The target was a bacteriophage protein from Pseudomonadota: MGFIKTDRLKDVLQSISGLVDKQVLVGIPDSTAGRKDEGAPLSNAEIGYIQENGAPEINLPARPHLVPGVAAAQPKTLPQLQKGVEAALDGDLDGAKRRMSMAGLAAQSSVRALINSGIGPALSDATLRNRARRGRKGAKEELASREAGQQPSTELAKPLVDTAQYRNSITYVLRKRK

The starting design was a 73-residue minibinder: MDFYDRHILAASPLAYGKGKMSPEQKKEVKEALNDLKNYLLEIAEKAGGEEGKKTKEKVYKVFSELFKMVEAQ

Here is the predicted structure of the unmutated complex.
């Protein structure tokens, strides 16, 4: 095994720098359209932050989904990131970027799947009544189940999944740092 | 929410070949290279197995040559 030549080292350094200069973000992009709707509800990004962390001052429980969803993706994302490291060490920046994108897609899919599985705690009665007023059959069924003495569940009326707008706003981006 | 976001300084002056470096510039570049090395080692360690071990060995080999390059500036 010979030494790496100086000109190849510069190519490898550029590829490593390019890899670490990029970051994979999984989350909700901000919407600028929200400024046209004075008194409009929160953006999907604001909803995501509040739901992840909760808001105890308004009795809103935390519903972690972004952090645990990305963590649950590690069996799929880590092999892709490792292959990205190998590509960068070979001077193949485009290959490294492809691997970062594949990791981002896996993490995005994991977060969406976690939301589809029903994130606890179950919805409050007040929230269920609001959904039922909008014609959501699952919310009406869950309310009836609770009136019959059953324990609250997420199966019929899943938190974070009313019209799928929030779930579908979760995406990944590969962006340059700064 | 940003699982992969790492704050690592790039060793751009070495990549550009901008002539001689002062002792302080060399120290800053070495620190940036060490941060890059540790970031890549962390990925390889978390991936684990024989492939992770081989990746770590390659990281050490490549960065040994990069540190030599800095010292020669």

All structures and outcomes here came from computational prediction, not measurement, and real binding may differ.

The first variant carried Glu51→Ile in the binder's third helix, where the glutamate had only grazed target Gln82. With this swap in place, predicted binding was worse than for the parent, meaning the best design so far. The model found no convincing pose, and so faint a contact did not explain why.

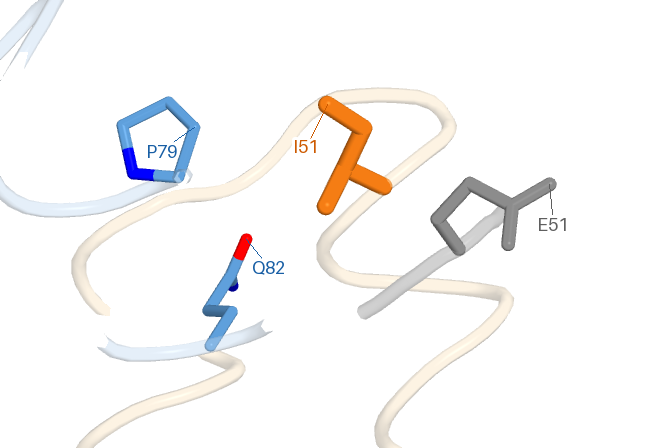
Glu51→Ile near target Pro79 and Gln82, with the old side chain gray, the new one orange and target residues blue. Here and below, any dashes link polar atoms that lie close in one sampled model; the text follows the consensus of the predictions, so the two can differ.

Next came Leu14→Trp + Gly52→Asn + Lys68→Tyr. Leu14, in the first helix, had rested on target Leu13, while the third-helix positions had no lasting contact. Carrying these swaps, the design was predicted to bind more weakly than the parent. Its placement became uncertain. Tryptophan may have been too bulky, but no swap was tested alone.

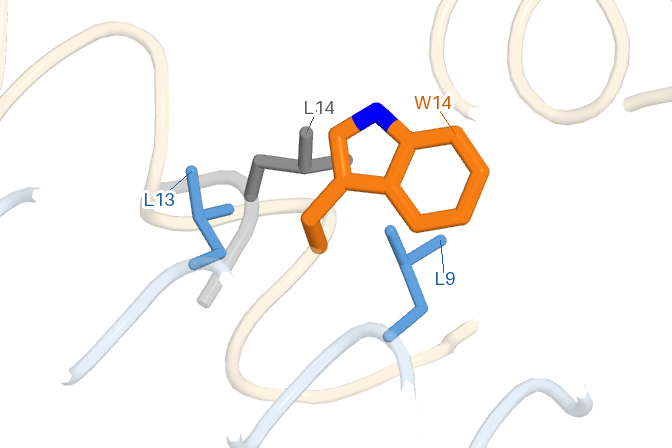
Leu14→Trp beside target Leu9 and Leu13.

Glu51→Tyr returned to the glutamate at the edge of target Gln82. As a result of this swap, computed affinity fell. As with isoleucine, no reliable complex emerged, hinting that the negative charge mattered.

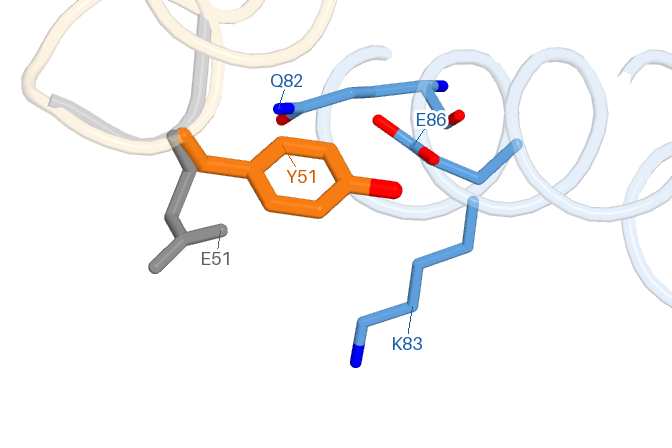
Glu51→Tyr laid onto the parent's pose, with target Gln82, Lys83 and Glu86.

Leu40→Pro replaced a second-helix leucine that lay against target Ile16 and Val85. The modeling suggested that this loosened binding relative to the parent. The binder had no settled position, probably because proline both removed hydrophobic contact and disturbed the helix's backbone hydrogen bonding.

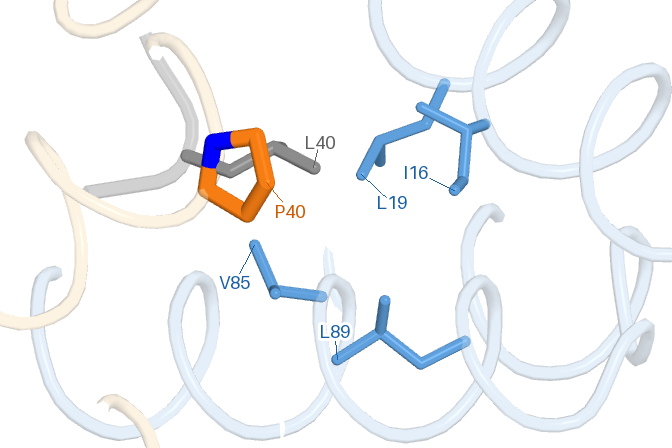
Leu40→Pro among target Ile16, Leu19, Val85 and Leu89.

Leu66→Asp changed a third-helix residue that packed against target Leu9. Swapping in aspartate left a weaker predicted binder. It could not be placed with confidence, likely reflecting the cost of pressing a charge against a hydrocarbon side chain.

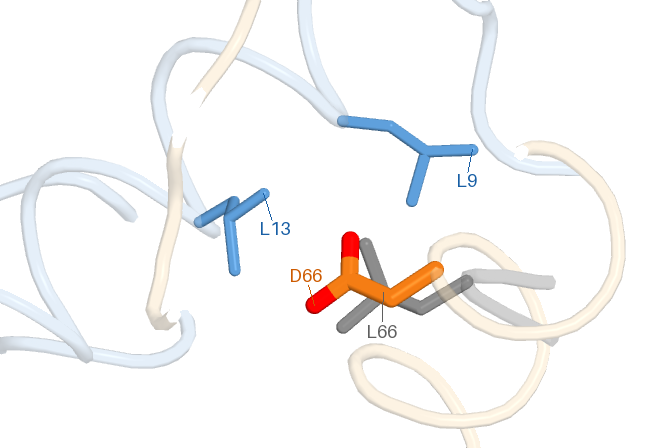
Leu66→Asp laid onto the parent's pose, with target Leu9 and Leu13.

Arg6→Lys altered a first-helix residue with no consistent partner on the target. For this variant, expected binding was on par with the parent's, and the swap was not kept. Lysine found no partner either, which probably explained the tolerance. Elsewhere, binder Phe3 met target Val20 and binder Tyr4 met target Asp21, without evident benefit.

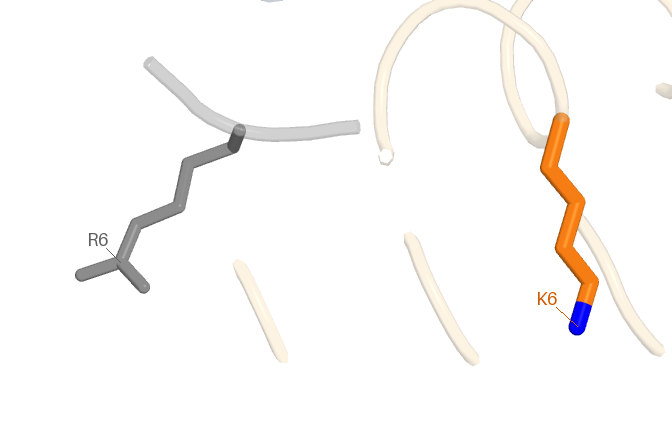
Arg6→Lys, with the parent laid onto the variant's pose.

Glu51→Asn + Val62→Asn + Glu65→Met all fell in the third helix. On the target, the old residues had respectively brushed Gln82, packed against Leu89 and leaned on Leu9. With these in place, the binder plausibly bound worse, according to the model. No dependable pose remained. A polar asparagine facing Leu89 could have been responsible, as could the loss of either glutamate.

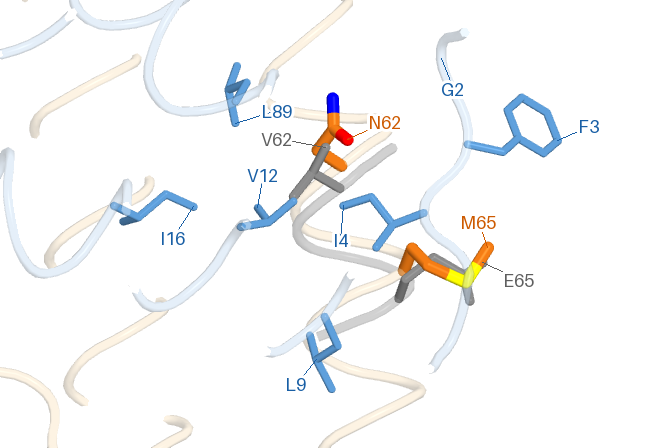
Val62→Asn + Glu65→Met, with target residues including Leu9, Val12, Ile16 and Leu89.

Phe3→Tyr added a hydroxyl to a first-helix ring that had no stable contact in the parent. Carrying it, the design was predicted to bind about as well as the parent, which stayed in place. The tyrosine reached target Val70 and Thr77, and binder Val59 met target Leu89. Apparently, new contacts alone did not guarantee a gain.

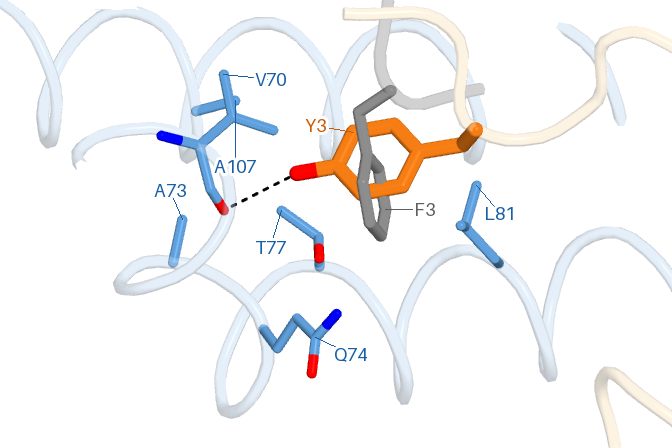
Phe3→Tyr, with target residues including Val70, Gln74 and Thr77.

Ala47→Val enlarged a second-helix residue that sat against target Gln82. As a result, predicted affinity was lower. The docking became doubtful, perhaps because branched valine crowded a close fit or suited the helix less well than alanine.

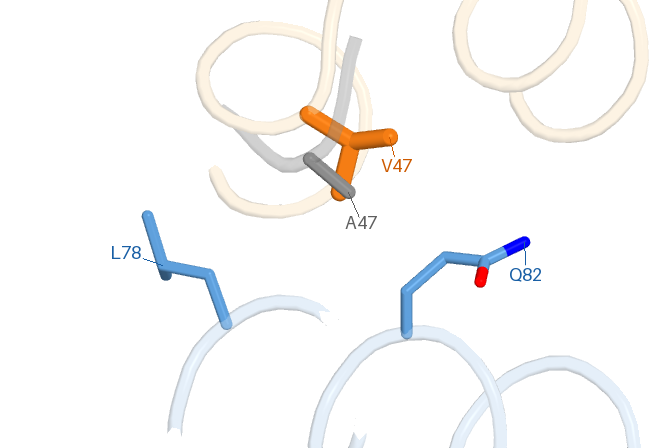
Ala47→Val beside target Leu78 and Gln82.

Then came Asp5→Gln + Ala15→Leu + Leu40→Asp. In the first helix, Asp5 had skimmed target Arg177 and Ala15 had touched target Leu13, while Leu40 had covered target Ile16 and Val85. The model suggested that the combination loosened binding. It gave no trustworthy arrangement. Burying a charge at position 40 was a natural suspect, although the other swaps could not be cleared.

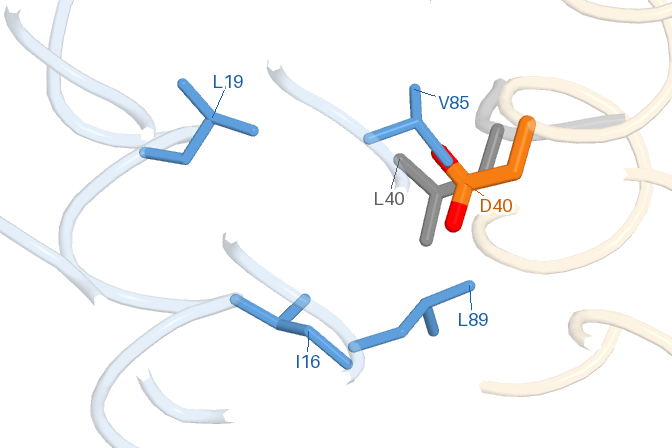
Leu40→Asp among target Ile16, Leu19, Val85 and Leu89.

Tyr39→Phe removed the hydroxyl from a second-helix ring lying on target Val20. Swapping in phenylalanine left the design a weaker binder in the prediction. The pose became uncertain even though the ring remained, suggesting a role for the hydroxyl that the parent's contacts did not reveal.

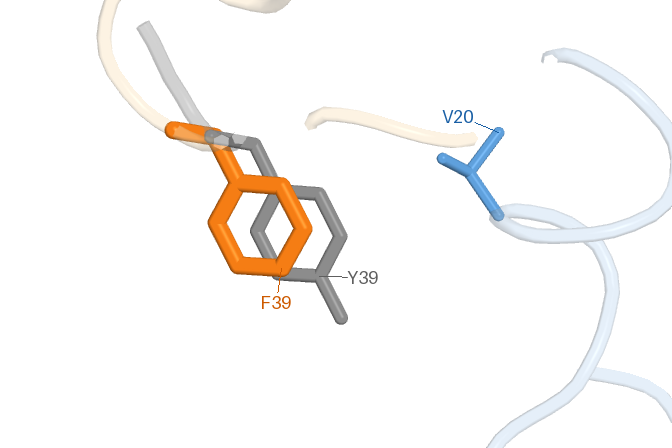
Tyr39→Phe beside target Val20.

Lys58→Arg changed a third-helix residue that formed salt bridges with target Glu86 and Asp90 and lay along target Leu89. For this variant, expected binding was stronger than the parent's, and it replaced the starting design as parent. Arginine kept the same partners, so the contacts alone did not explain the gain. Its broad guanidinium group may have spanned the acidic side chains with better geometry.

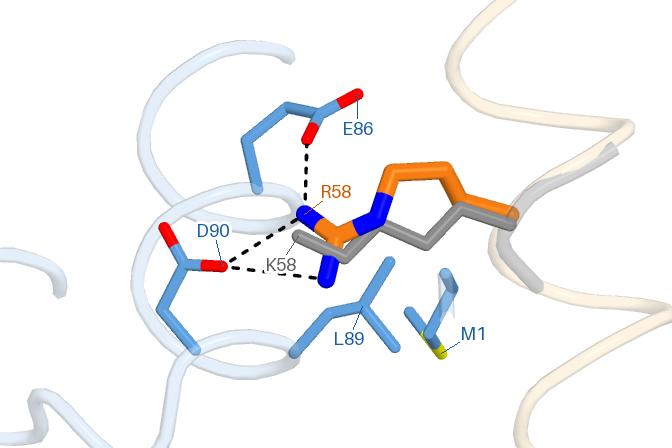
Lys58→Arg with target Met1, Glu86, Leu89 and Asp90.

On that background came Ala15→Ile. In this parent, the first-helix alanine touched target Leu13 and made a backbone hydrogen bond to target Gln14. With isoleucine in place, the design plausibly bound better, by the model's estimate, and the swap was carried forward. Isoleucine packed against both residues, while binder Leu33 gained contact with target Leu13, and binder Val59 with target Leu89. The larger hydrophobic side chain probably filled space that alanine had left open.

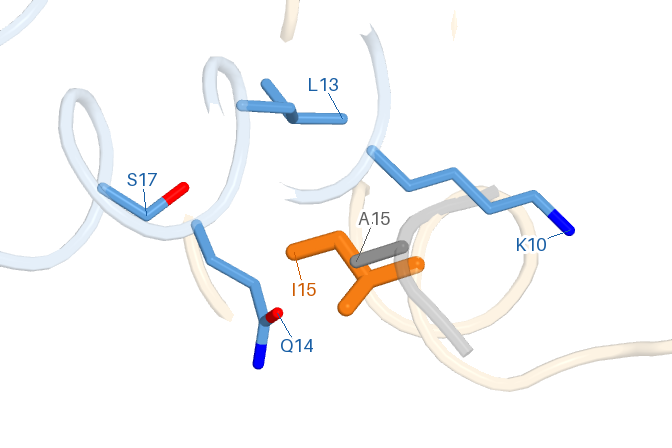
Ala15→Ile with target Lys10, Leu13, Gln14 and Ser17.

Tyr39→Trp + Lys61→Gln + Glu65→Lys followed. By now Tyr39 lay against target Val20 and Arg177, and hydrogen-bonded to the arginine. In the third helix, Lys61 had no regular partner and Glu65 rested on target Leu9. Carrying these swaps, the design was predicted to be a far weaker binder, and the parent was retained. No credible pose survived. Losing the tyrosine hydroxyl would fit the earlier phenylalanine result, but tryptophan's bulk or the charge changes could also have contributed.

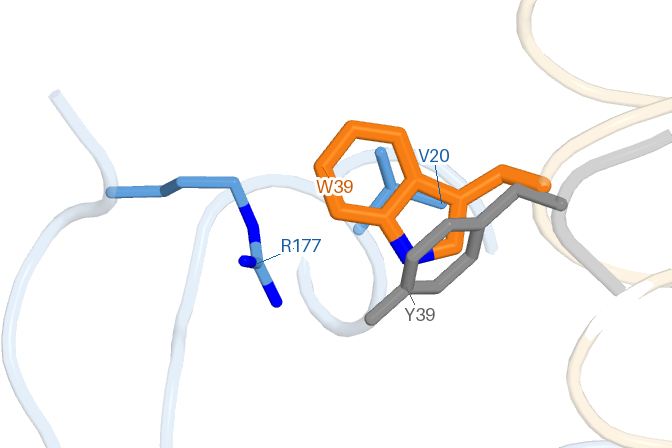
Tyr39→Trp beside target Val20 and Arg177.

Ala11→Leu + Leu36→His + Glu51→Asp placed one swap in each helix. In this parent, Ala11 had no persistent contact, Leu36 packed against target Ile16 and Val20, and Glu51 just reached target Gln82. As a result of these swaps, computed affinity rose, and the variant became the parent. Leu11 lightly touched target Leu13 and Ser17, His36 kept leucine's partners and added target Ser17, and Asp51 still grazed target Gln82. Elsewhere, binder Tyr4 settled against target Lys176, and binder Tyr16 hydrogen-bonded to target Gln14. Histidine may have suited a hydrophobic patch bordered by serine, and aspartate preserved the negative charge, but no single swap could be credited.

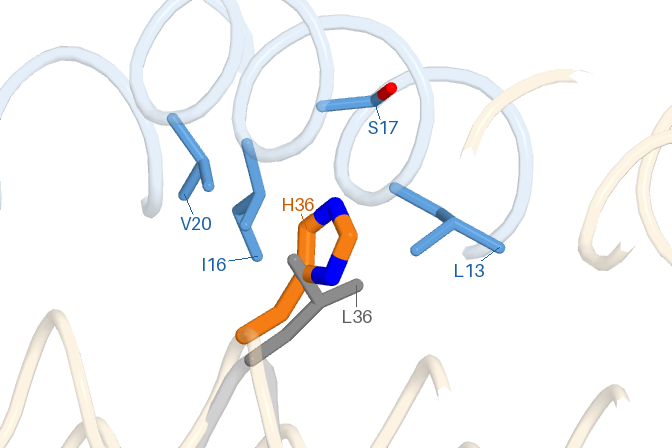
Leu36→His with target Leu13, Ile16, Ser17 and Val20.

That variant was the best overall. It carried Ala11→Leu + Ala15→Ile + Leu36→His + Glu51→Asp + Lys58→Arg, had a confidently modeled interface, and ranked far above the start in predicted binding.

Its sequence was: MDFYDRHILALSPLIYGKGKMSPEQKKEVKEALNDHKNYLLEIAEKAGGEDGKKTKERVYKVFSELFKMVEAQ

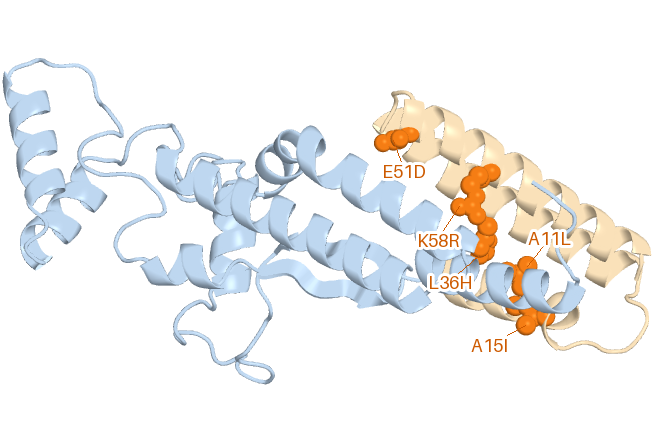
The whole final complex, with the target pale blue, the binder pale orange and side chains that differ from the start as orange spheres.

So what did this target want? The predictions favored hydrophobic cover for its helices. Binder Leu14, Ile15 and Leu33 gathered around target Leu13, and binder Leu40, Ile43 and Phe63 covered the patch containing target Ile16 and Val85. Binder Val62 met target Leu89, while binder Leu66 and Met69 met target Leu9. At binder position 15, isoleucine was preferred to alanine.

Around that core, the predictions favored polar partners: arginine at binder position 58 facing target Glu86 and Asp90, and tyrosine at 39 reaching target Val20 and Arg177. Binder Thr55, never varied, hydrogen-bonded to target Gln82 and Glu86. The best design also kept a small residue at 47 and an acidic one at 51, while its Leu11, His36 and Asp51 were supported only as a set.

The changes to avoid, on these predictions, were proline at 40, aspartate at 66, valine at 47, isoleucine or tyrosine at 51, and loss of the hydroxyl at 39. Less certainly, since they appeared only in combinations, charged or polar side chains at 40 and 62 were disfavored too.